Designing a nanobody against a Tautonia sigma 54 modulation protein

The target is the sigma 54 modulation protein / S30EA ribosomal protein from Tautonia, or possibly one domain of it: MQLEIRHDRTPLDAKARDHIERRLGFALDRFSRRIDRVTVFLSDQNGPRGGQDLRCRVVVNLPAAEPVVVDATEAGLAPAIDRAAHRARHAVGSLLGRRRSYRPPD

The starting binder is a nanobody (VHH) of 124 residues: QVQLQESGGGLVQAGGSLRLSCAASGRIFSNVIMGWFRQAPGKEREFVATVRFSNNFIVYADFVKGRFTLSRDNAKNMVYLQMNSLKPEDTAVYYCGANQRSGSLSNPSAFDYWGQGTQVTVSS

Predicted structure:
Amino acid sequence: MQLEIRHDRTPLDAKARDHIERRLGFALDRFSRRIDRVTVFLSDQNGPRGGQDLRCRVVVNLPAAEPVVVDATEAGLAPAIDRAAHRARHAVGSLLGRRRSYRPPD
Amino acid sequence: QVQLQESGGGLVQAGGSLRLSCAASGRIFSNVIMGWFRQAPGKEREFVATVRFSNNFIVYADFVKGRFTLSRDNAKNMVYLQMNSLKPEDTAVYYCGANQRSGSLSNPSAFDYWGQGTQVTVSS
């Protein structure tokens, strides 16, 4: 499993990069043999300081399936990453047929 | 207590390829993070690609854009960087680095061990 972080006009300091690496790594580790590449796109919806809304898009490329694409927009970078990582785990799990462990009957 | 030795640098034309190698010796932990950084004249050392050995988790810098591939040899504590579609902007000294005390994959300040560097020069 490979991770690439791309950012457009959003400053990416070492602390933010460490956070993305940890959260995406933890979220997707159990699928790592089935994932080719994970690309994280960061963008500021409101300005160069991170503003009110920061968008985190996660694209998960799998060798045998269509890419999984998830988004999260939050008031801060850390919560945007956290939500996007959670959504990526859910979406990859559903794609790979983890419905029995991921979604209880409702 | 970790020694790193790079090899594979050189002069190549734009669009060409090079393969860098890094051998680690000494007291290597199973959770070591190893990989590549680069430094062009007048610039700070920048992250290129690293791997955590315990789970084979690889991270790449944005500028790589699929042109470089990091790989490792589990048996030999070796890390490789296959560099394809090289551009003049890739000209730099490439350093192998190792981090055994933190979980950081890309922060140069977290890497305690460094090789002496290998020059990569990409001509037009």
């Amino acid at each position: 499993m490979q991770l690439e972080i791309r950012h457009d006009r959003t400053p990416l300091d070492a602390k933010a990069r460490d956070h993305i690496e940890r959260r995406l790594g933890f979220a997707l580790d159990r699928f790592s043999r089935r994932i080719d590449r994970v690309t994280v796109f960061l963008s500021d919806q409101n300005g160069p300081r991170g503003g009110q809304d920061l968008r985190c898009r996660v694209v998960v490329n799998l060798p045998a399936a269509e890419p999984v694409v998830v988004d999260a927009t939050e008031a801060g970078l850390a919560p945007a990453i956290d939500r996007a990582a959670h959504r990526a785990r859910h979406a990859v799990g559903s794609l790979l047929g983890r419905r029995r462990s991921y979604r209880p009957p409702d | 207590q970790v020694q790193l030795q790079e090899s594979g640098g050189g002069l190549v034309q734009a669009g060409g390829s090079l393969r860098l190698s890094c051998a680690a010796s000494g007291r290597i932990f199973s959770n070591v993070i190893m990989g590549w950084f680069r430094q062009a004249p007048g610039k700070e050392r920048e992250f290129v690609a690293t791997v955590r050995f315990s789970n084979n988790f690889i991270v790449y810098a944005d500028f790589v854009k699929g042109r470089f591939t990091l790989s490792r040899d589990n048996a030999k504590n070796m890390v490789y960087l296959q560099m394809n579609s090289l551009k003049p902007e890739d000209t730099a000294v490439y350093y192998c680095g190792a981090n055994q005390r933190s979980g950081s994959l890309s922060n140069p300040s977290a890497f305690d061990y460094w090789g002496q560097g290998t020059q990569v020069t990409v001509s037009s």

The site on the target has two parts. Strand residues M1, Q2, L3, I5 and H7 lie at the N terminus, and a helical surface supplies R17, D18, I20, E21, R22, L24, G25, D29 and S32. Numbering runs sequentially along each chain and follows no antibody scheme. All structures and binding changes described here are computational predictions, not experimental observations.

Each mutant is built from the best design so far, called the reference, and is compared with it. The first reference is the starting nanobody, which cannot be placed on the target with confidence.

1. The L105M mutant shows poorer predicted binding. This swap in the binder's CDR3 loop trades a branched hydrophobic side chain for a longer, more flexible one. Neither design has a reliable pose, so contacts cannot explain the difference. L105 stays.

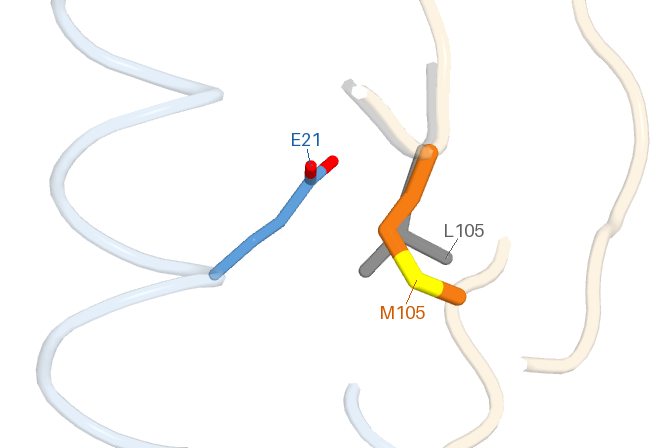
The L105M swap near target E21, with the old side chain in gray, the new one in orange and the target's residues in blue. Throughout, dashed lines are the polar contacts of just the one model drawn; a bond that most other predictions lack is treated as absent in the text.

2. The next CDR3 position receives the swap S106I, and the predicted outcome for binding is a decline. A small side chain with a hydroxyl gives way to a bulkier, purely hydrophobic one. The position may prefer something small or polar, but with the placement uncertain both before and after, this is only an inference from chemistry. The starting design remains the reference.

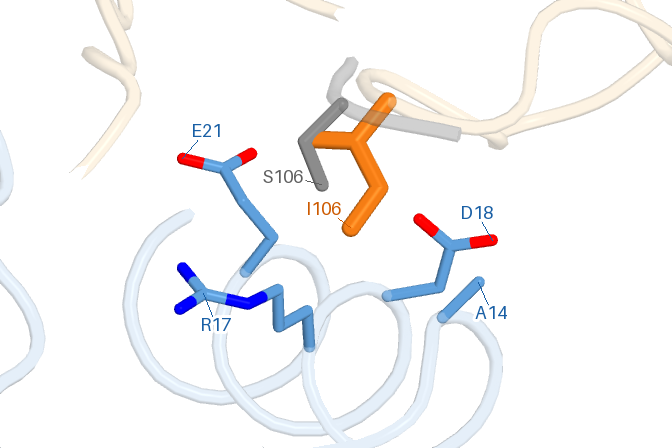
The S106I swap with target A14, R17, D18 and E21.

3. Predicted affinity following G103D turns out higher. The binder now takes a well-defined pose, in which the new aspartate in CDR3 forms a salt bridge with target R22. Pairing opposite charges plausibly helps locate the loop on the helix, and replacing glycine may also reduce the loop's flexibility. This mutant becomes the reference.

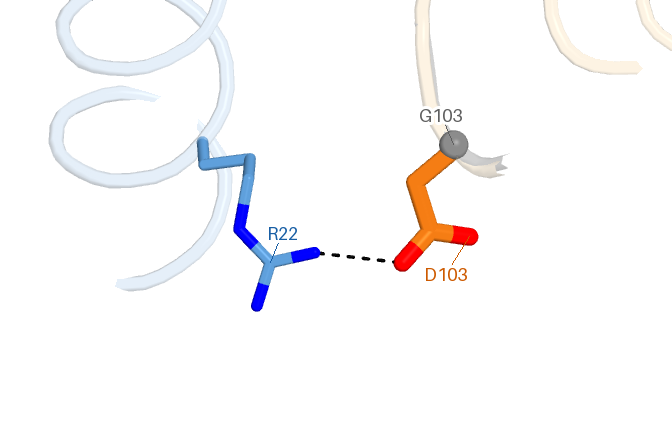
The G103D swap with target R22.

4. With N55Y and V59I together in CDR2, the binder is predicted to bind far more weakly than the reference. Before the swaps, binder N55 only grazes target D29, while binder V59 rests against target L3 and E21, spanning strand and helix. Afterwards there is no dependable pose. Both new side chains are larger, so crowding is a reasonable guess, but neither swap can be blamed individually. Both are dropped.

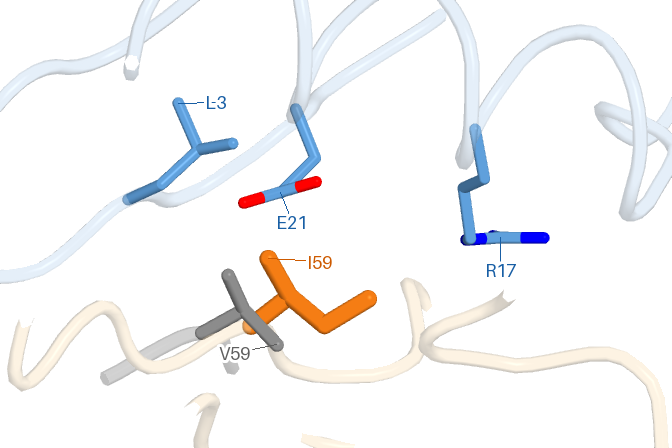
The V59I swap with target L3, R17 and E21.

5. The S106D mutant shows much poorer predicted binding. In the reference, binder S106 lies against target R17 and makes a hydrogen bond to target E21, whereas the mutant cannot be placed reliably. An aspartate might seem a good partner for the arginine. However, it cannot donate a hydrogen bond as serine does, and it would bring a negative charge close to E21, which probably outweighs any attraction. S106 is kept.

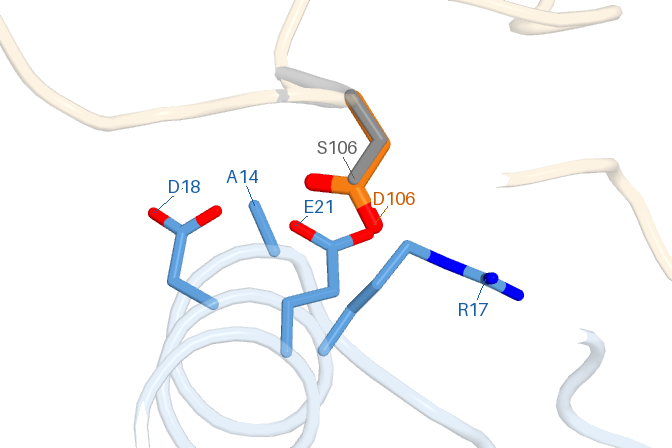
The S106D swap laid onto the earlier design's pose, with target A14, R17, D18 and E21.

6. The same position receives the swap S106N, and the computed outcome for binding is a steep decline. The pose that holds binder S106 against target R17 and E21 again becomes uncertain. Asparagine is neutral and can donate hydrogen bonds, so charge repulsion cannot be the whole explanation at this position. Isoleucine, aspartate and asparagine are all larger than serine, which suggests that space beside the helix is tight. The reference is unchanged.

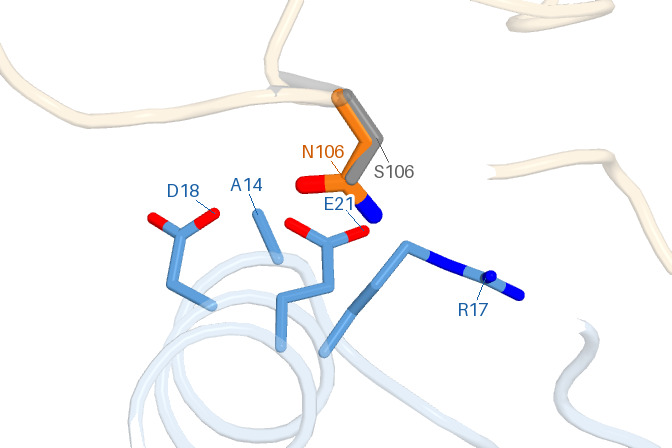
The S106N swap laid onto the earlier design's pose, with target A14, R17, D18 and E21.

7. Modelled affinity following F57I in CDR2 and L105R in CDR3 turns out far lower. In the reference, the ring of binder F57 sits against target M1, L3 and G25, and binder L105 leans on target E21. The mutant has no trustworthy pose. Isoleucine may cover the nonpolar patch less well than a flat ring, and arginine puts a charge where a hydrophobic side chain was, but this pair does not separate the effects. Neither swap is kept.

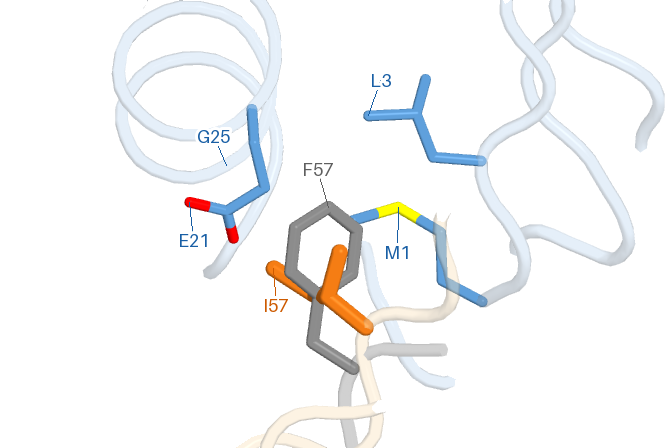
The F57I swap with target M1, L3, E21 and G25.

8. Carrying N55S and D103E, the binder is expected to bind more weakly than the reference. The swaps alter the light touch of binder N55 on target D29 and the salt bridge from binder D103 to target R22, and the resulting placement is uncertain. Glutamate preserves the charge but reaches one methylene farther. Keeping the charge is evidently not enough in this mutant, although the serine could equally be responsible. N55 and D103 remain.

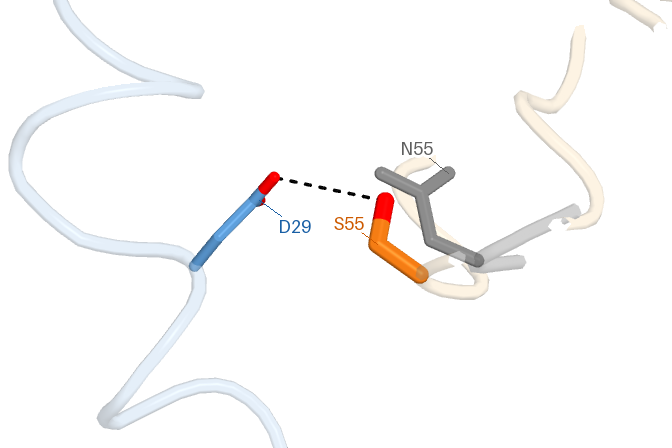
The N55S swap with target D29.

9. The mutant with L105Y and S106N shows much poorer predicted binding. Both original CDR3 residues meet target E21, the leucine through packing and the serine through a hydrogen bond, and no clear pose survives their replacement. S106N already causes a large decline alone in mutant 6, so this result says little about tyrosine at position 105. The reference stands.

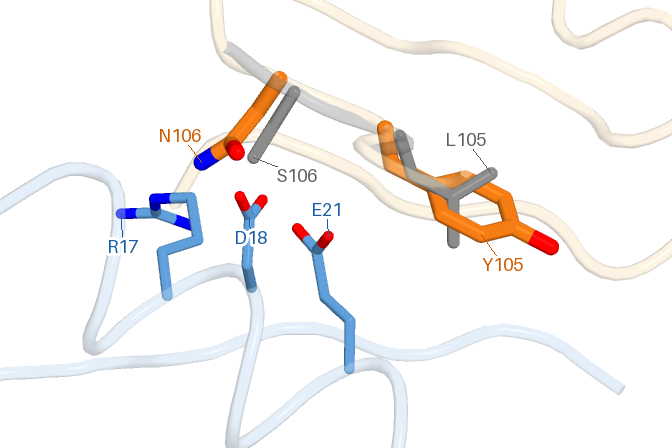
The L105Y and S106N swaps laid onto the earlier design's pose, with target R17, D18 and E21.

10. The swap L105R is made alone, and the predicted outcome for binding is a large decline. Binder L105 lies against target E21, so a positive charge here looks attractive on paper, yet the mutant has no settled placement. One reading is that this position needs a nonpolar surface to lay against the glutamate side chain, a job that a flexible, strongly hydrated arginine does poorly. This swap could also account for mutant 7, leaving the effect of F57I unknown. L105 is retained.

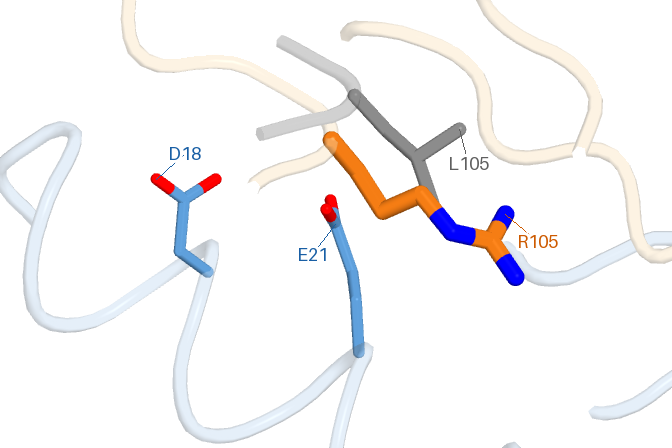
The L105R swap with target D18 and E21.

11. Computed affinity following V59P and S106L turns out far lower. In the reference, binder V59 contacts target L3 and E21, and binder S106 contacts target R17 and E21. The mutant's contacts cannot be assigned with confidence. Proline removes a backbone NH and restricts the shape of CDR2, while leucine adds bulk where larger residues have already fared badly. Either could be responsible, and both are discarded.

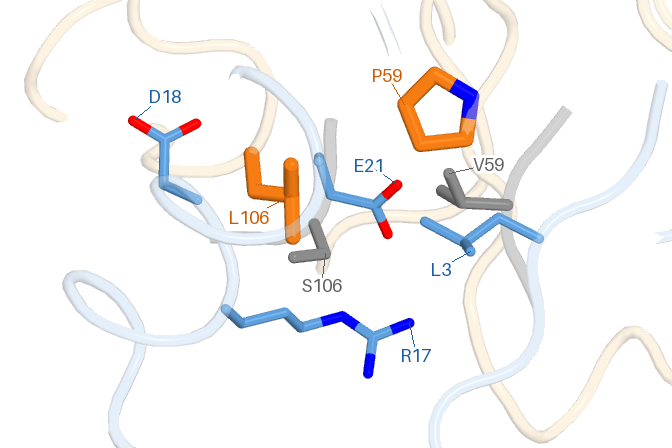
The V59P and S106L swaps with target L3, R17, D18 and E21.

12. With F57Y, the binder is predicted to bind more strongly than the reference. The ring keeps its contacts with target M1, L3 and G25, and the tyrosine now also rests on E21 and forms hydrogen bonds to the backbone of E21 and G25. Glycine has no side chain to shield the helix backbone, which probably gives the added hydroxyl its access. Elsewhere, binder N55 gains a hydrogen bond to target D29, while binder D62 and N107 lose their packing against target R6 and A14, respectively. The new reference carries G103D and F57Y.

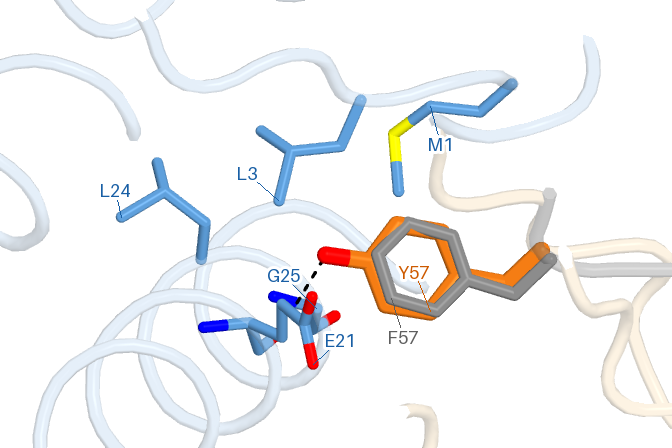
The F57Y swap with target M1, L3, E21, L24 and G25.

13. The mutant with S104H and L105Y in CDR3 shows better predicted binding. Binder S104 offers just a hydrogen bond to target D18. Histidine keeps such a bond and also lays its ring against target D18 and R22. Binder Y105 packs against target E21 as the leucine did, consistent with a need for nonpolar surface there. Farther away, binder N56 gains a backbone hydrogen bond with target M1, and binder D62 gains a hydrogen bond to target H7 and is no longer close to the like charge of target E4. Binder F47 loses contact with target R17, and binder Y60 loses its backbone bond with target L3. This comparison cannot divide the credit between the swaps, and both enter the reference.

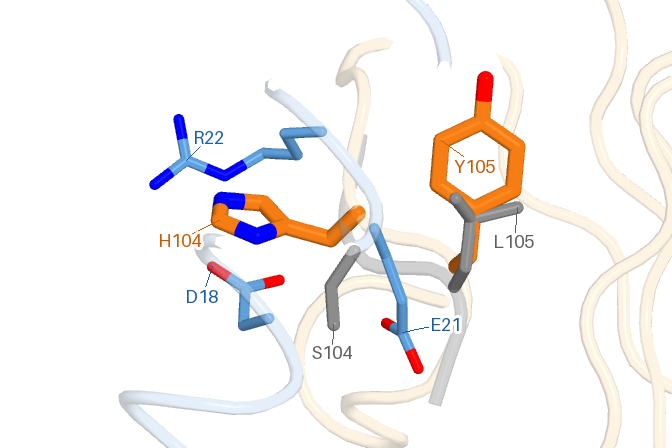
The S104H and L105Y swaps with target D18, E21 and R22.

14. The swaps Y57W and D103Y are made together, and the modelled outcome for binding is a sharp decline. Binder W57 keeps the contacts with target M1, L3 and G25 and reaches L24, L28 and V38, but gives up the tyrosine's packing on E21 and its hydrogen bonds to the helix backbone. Binder D103 by now only brushes target R22, whereas Y103 spreads over R22, G25, F26 and D29 and makes a hydrogen bond to D29. Binder N55 also gains contact with target S32, and binder S106 a backbone hydrogen bond to target E21. Meanwhile, binder I58 loses its packing on target Q2, and binder D62 its bond to target H7. The added contacts do not explain the result. The lost hydrogen bonds may matter more, or the bulky rings may strain the fit, but neither swap is isolated. The reference is kept.

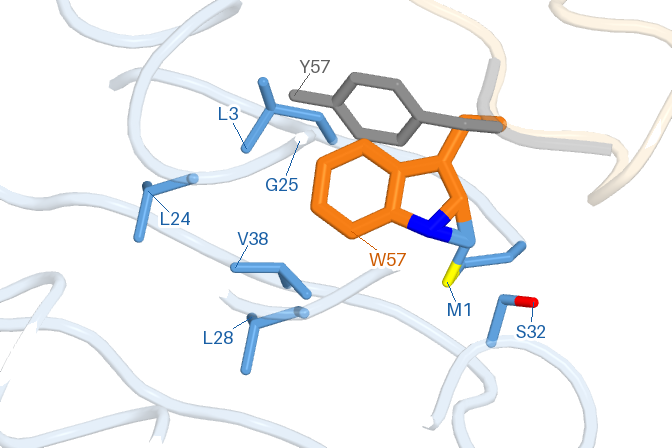
The Y57W swap with target M1, L3, L24, G25, L28, S32 and V38.

15. Predicted affinity following H104S turns out lower. The restored serine still forms a hydrogen bond to target D18, but the histidine's packing against target D18 and R22 is gone. Because binder Y105 stays in place, this reversal isolates a benefit from H104, most likely from the surface its ring covers. It does not tell us whether Y105 improves on leucine. H104 stays.

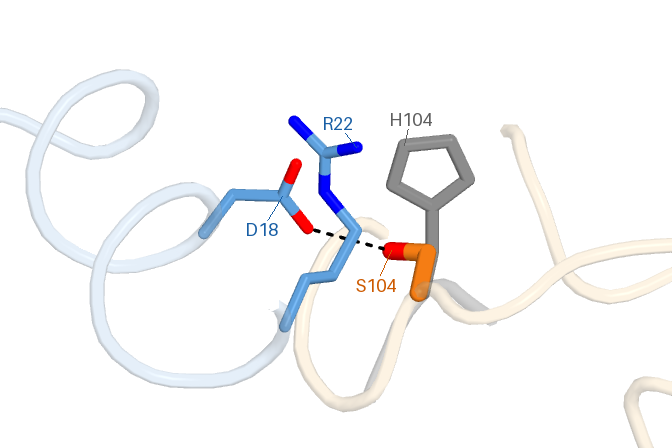
The H104S swap with target D18 and R22.

16. With Y57L and H104S, the binder is expected to bind far more weakly than the reference. The swaps remove the rings that sit against target M1, L3, E21 and G25 and against target D18 and R22, and the pose becomes unreliable. H104S alone gives a smaller decline and retains a pose, so Y57L probably adds to the damage. Leucine is hydrophobic, but it has neither a flat face nor a hydroxyl for the helix backbone. Neither swap is carried forward.

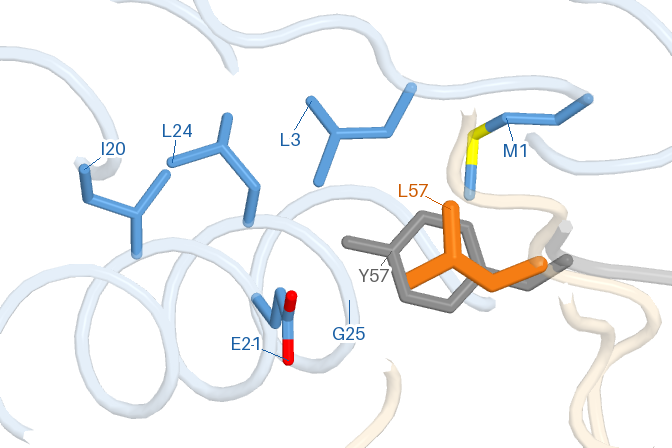
The Y57L swap with target M1, L3, I20, E21, L24 and G25.

The best design overall is mutant 13, which carries F57Y, G103D, S104H and L105Y. Its interface is modelled with confidence, and its predicted binding is far better than that of the starting nanobody.

Its sequence is: QVQLQESGGGLVQAGGSLRLSCAASGRIFSNVIMGWFRQAPGKEREFVATVRFSNNYIVYADFVKGRFTLSRDNAKNMVYLQMNSLKPEDTAVYYCGANQRSDHYSNPSAFDYWGQGTQVTVSS

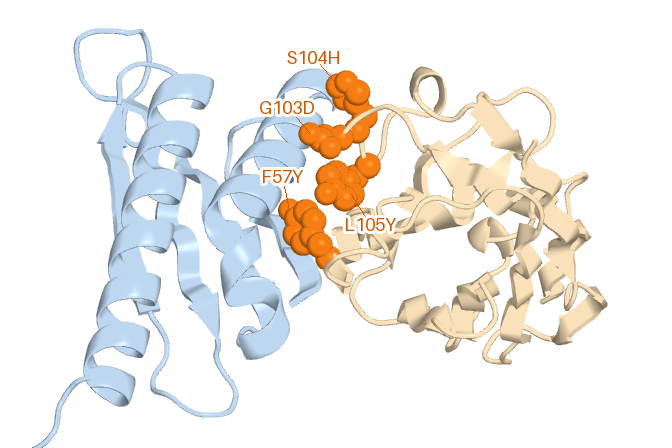
The whole final complex, with the target in pale blue, the binder in pale orange and the side chains that differ from the start as orange spheres.

The predictions favor a binder that holds the target's N-terminal strand and its helix together. Along the strand, binder N56 pairs its backbone with target M1, binder I58 does so with M1 and L3, and binder I58 and Y60 rest on target Q2. Binder positions 57 and 59 bridge strand and helix. Tyrosine is the favored residue at 57, with a ring for target M1, L3 and G25 and a hydroxyl for the helix backbone, while 59 retains a compact valine. Polar residues complete this side: binder N55 bonds to target D29, and framework residue D62 bonds to target H7 and forms a salt bridge with target R17.

In CDR3, the predictions favor aspartate over glycine at 103, although its contact with target R22 is marginal in the final design. They favor histidine at 104, which both bonds to target D18 and packs against the helix, an uncharged packing residue such as tyrosine or leucine at 105, and a small serine at 106 to bond with target E21. They disfavor every larger residue tried at 106, and methionine or arginine at 105. The other replacements at 55, 57, 59 and 103 lose only in paired swaps, so the case against each is less certain. On this target, neither a nearby opposite charge nor a broader contact surface is enough to ensure better predicted binding.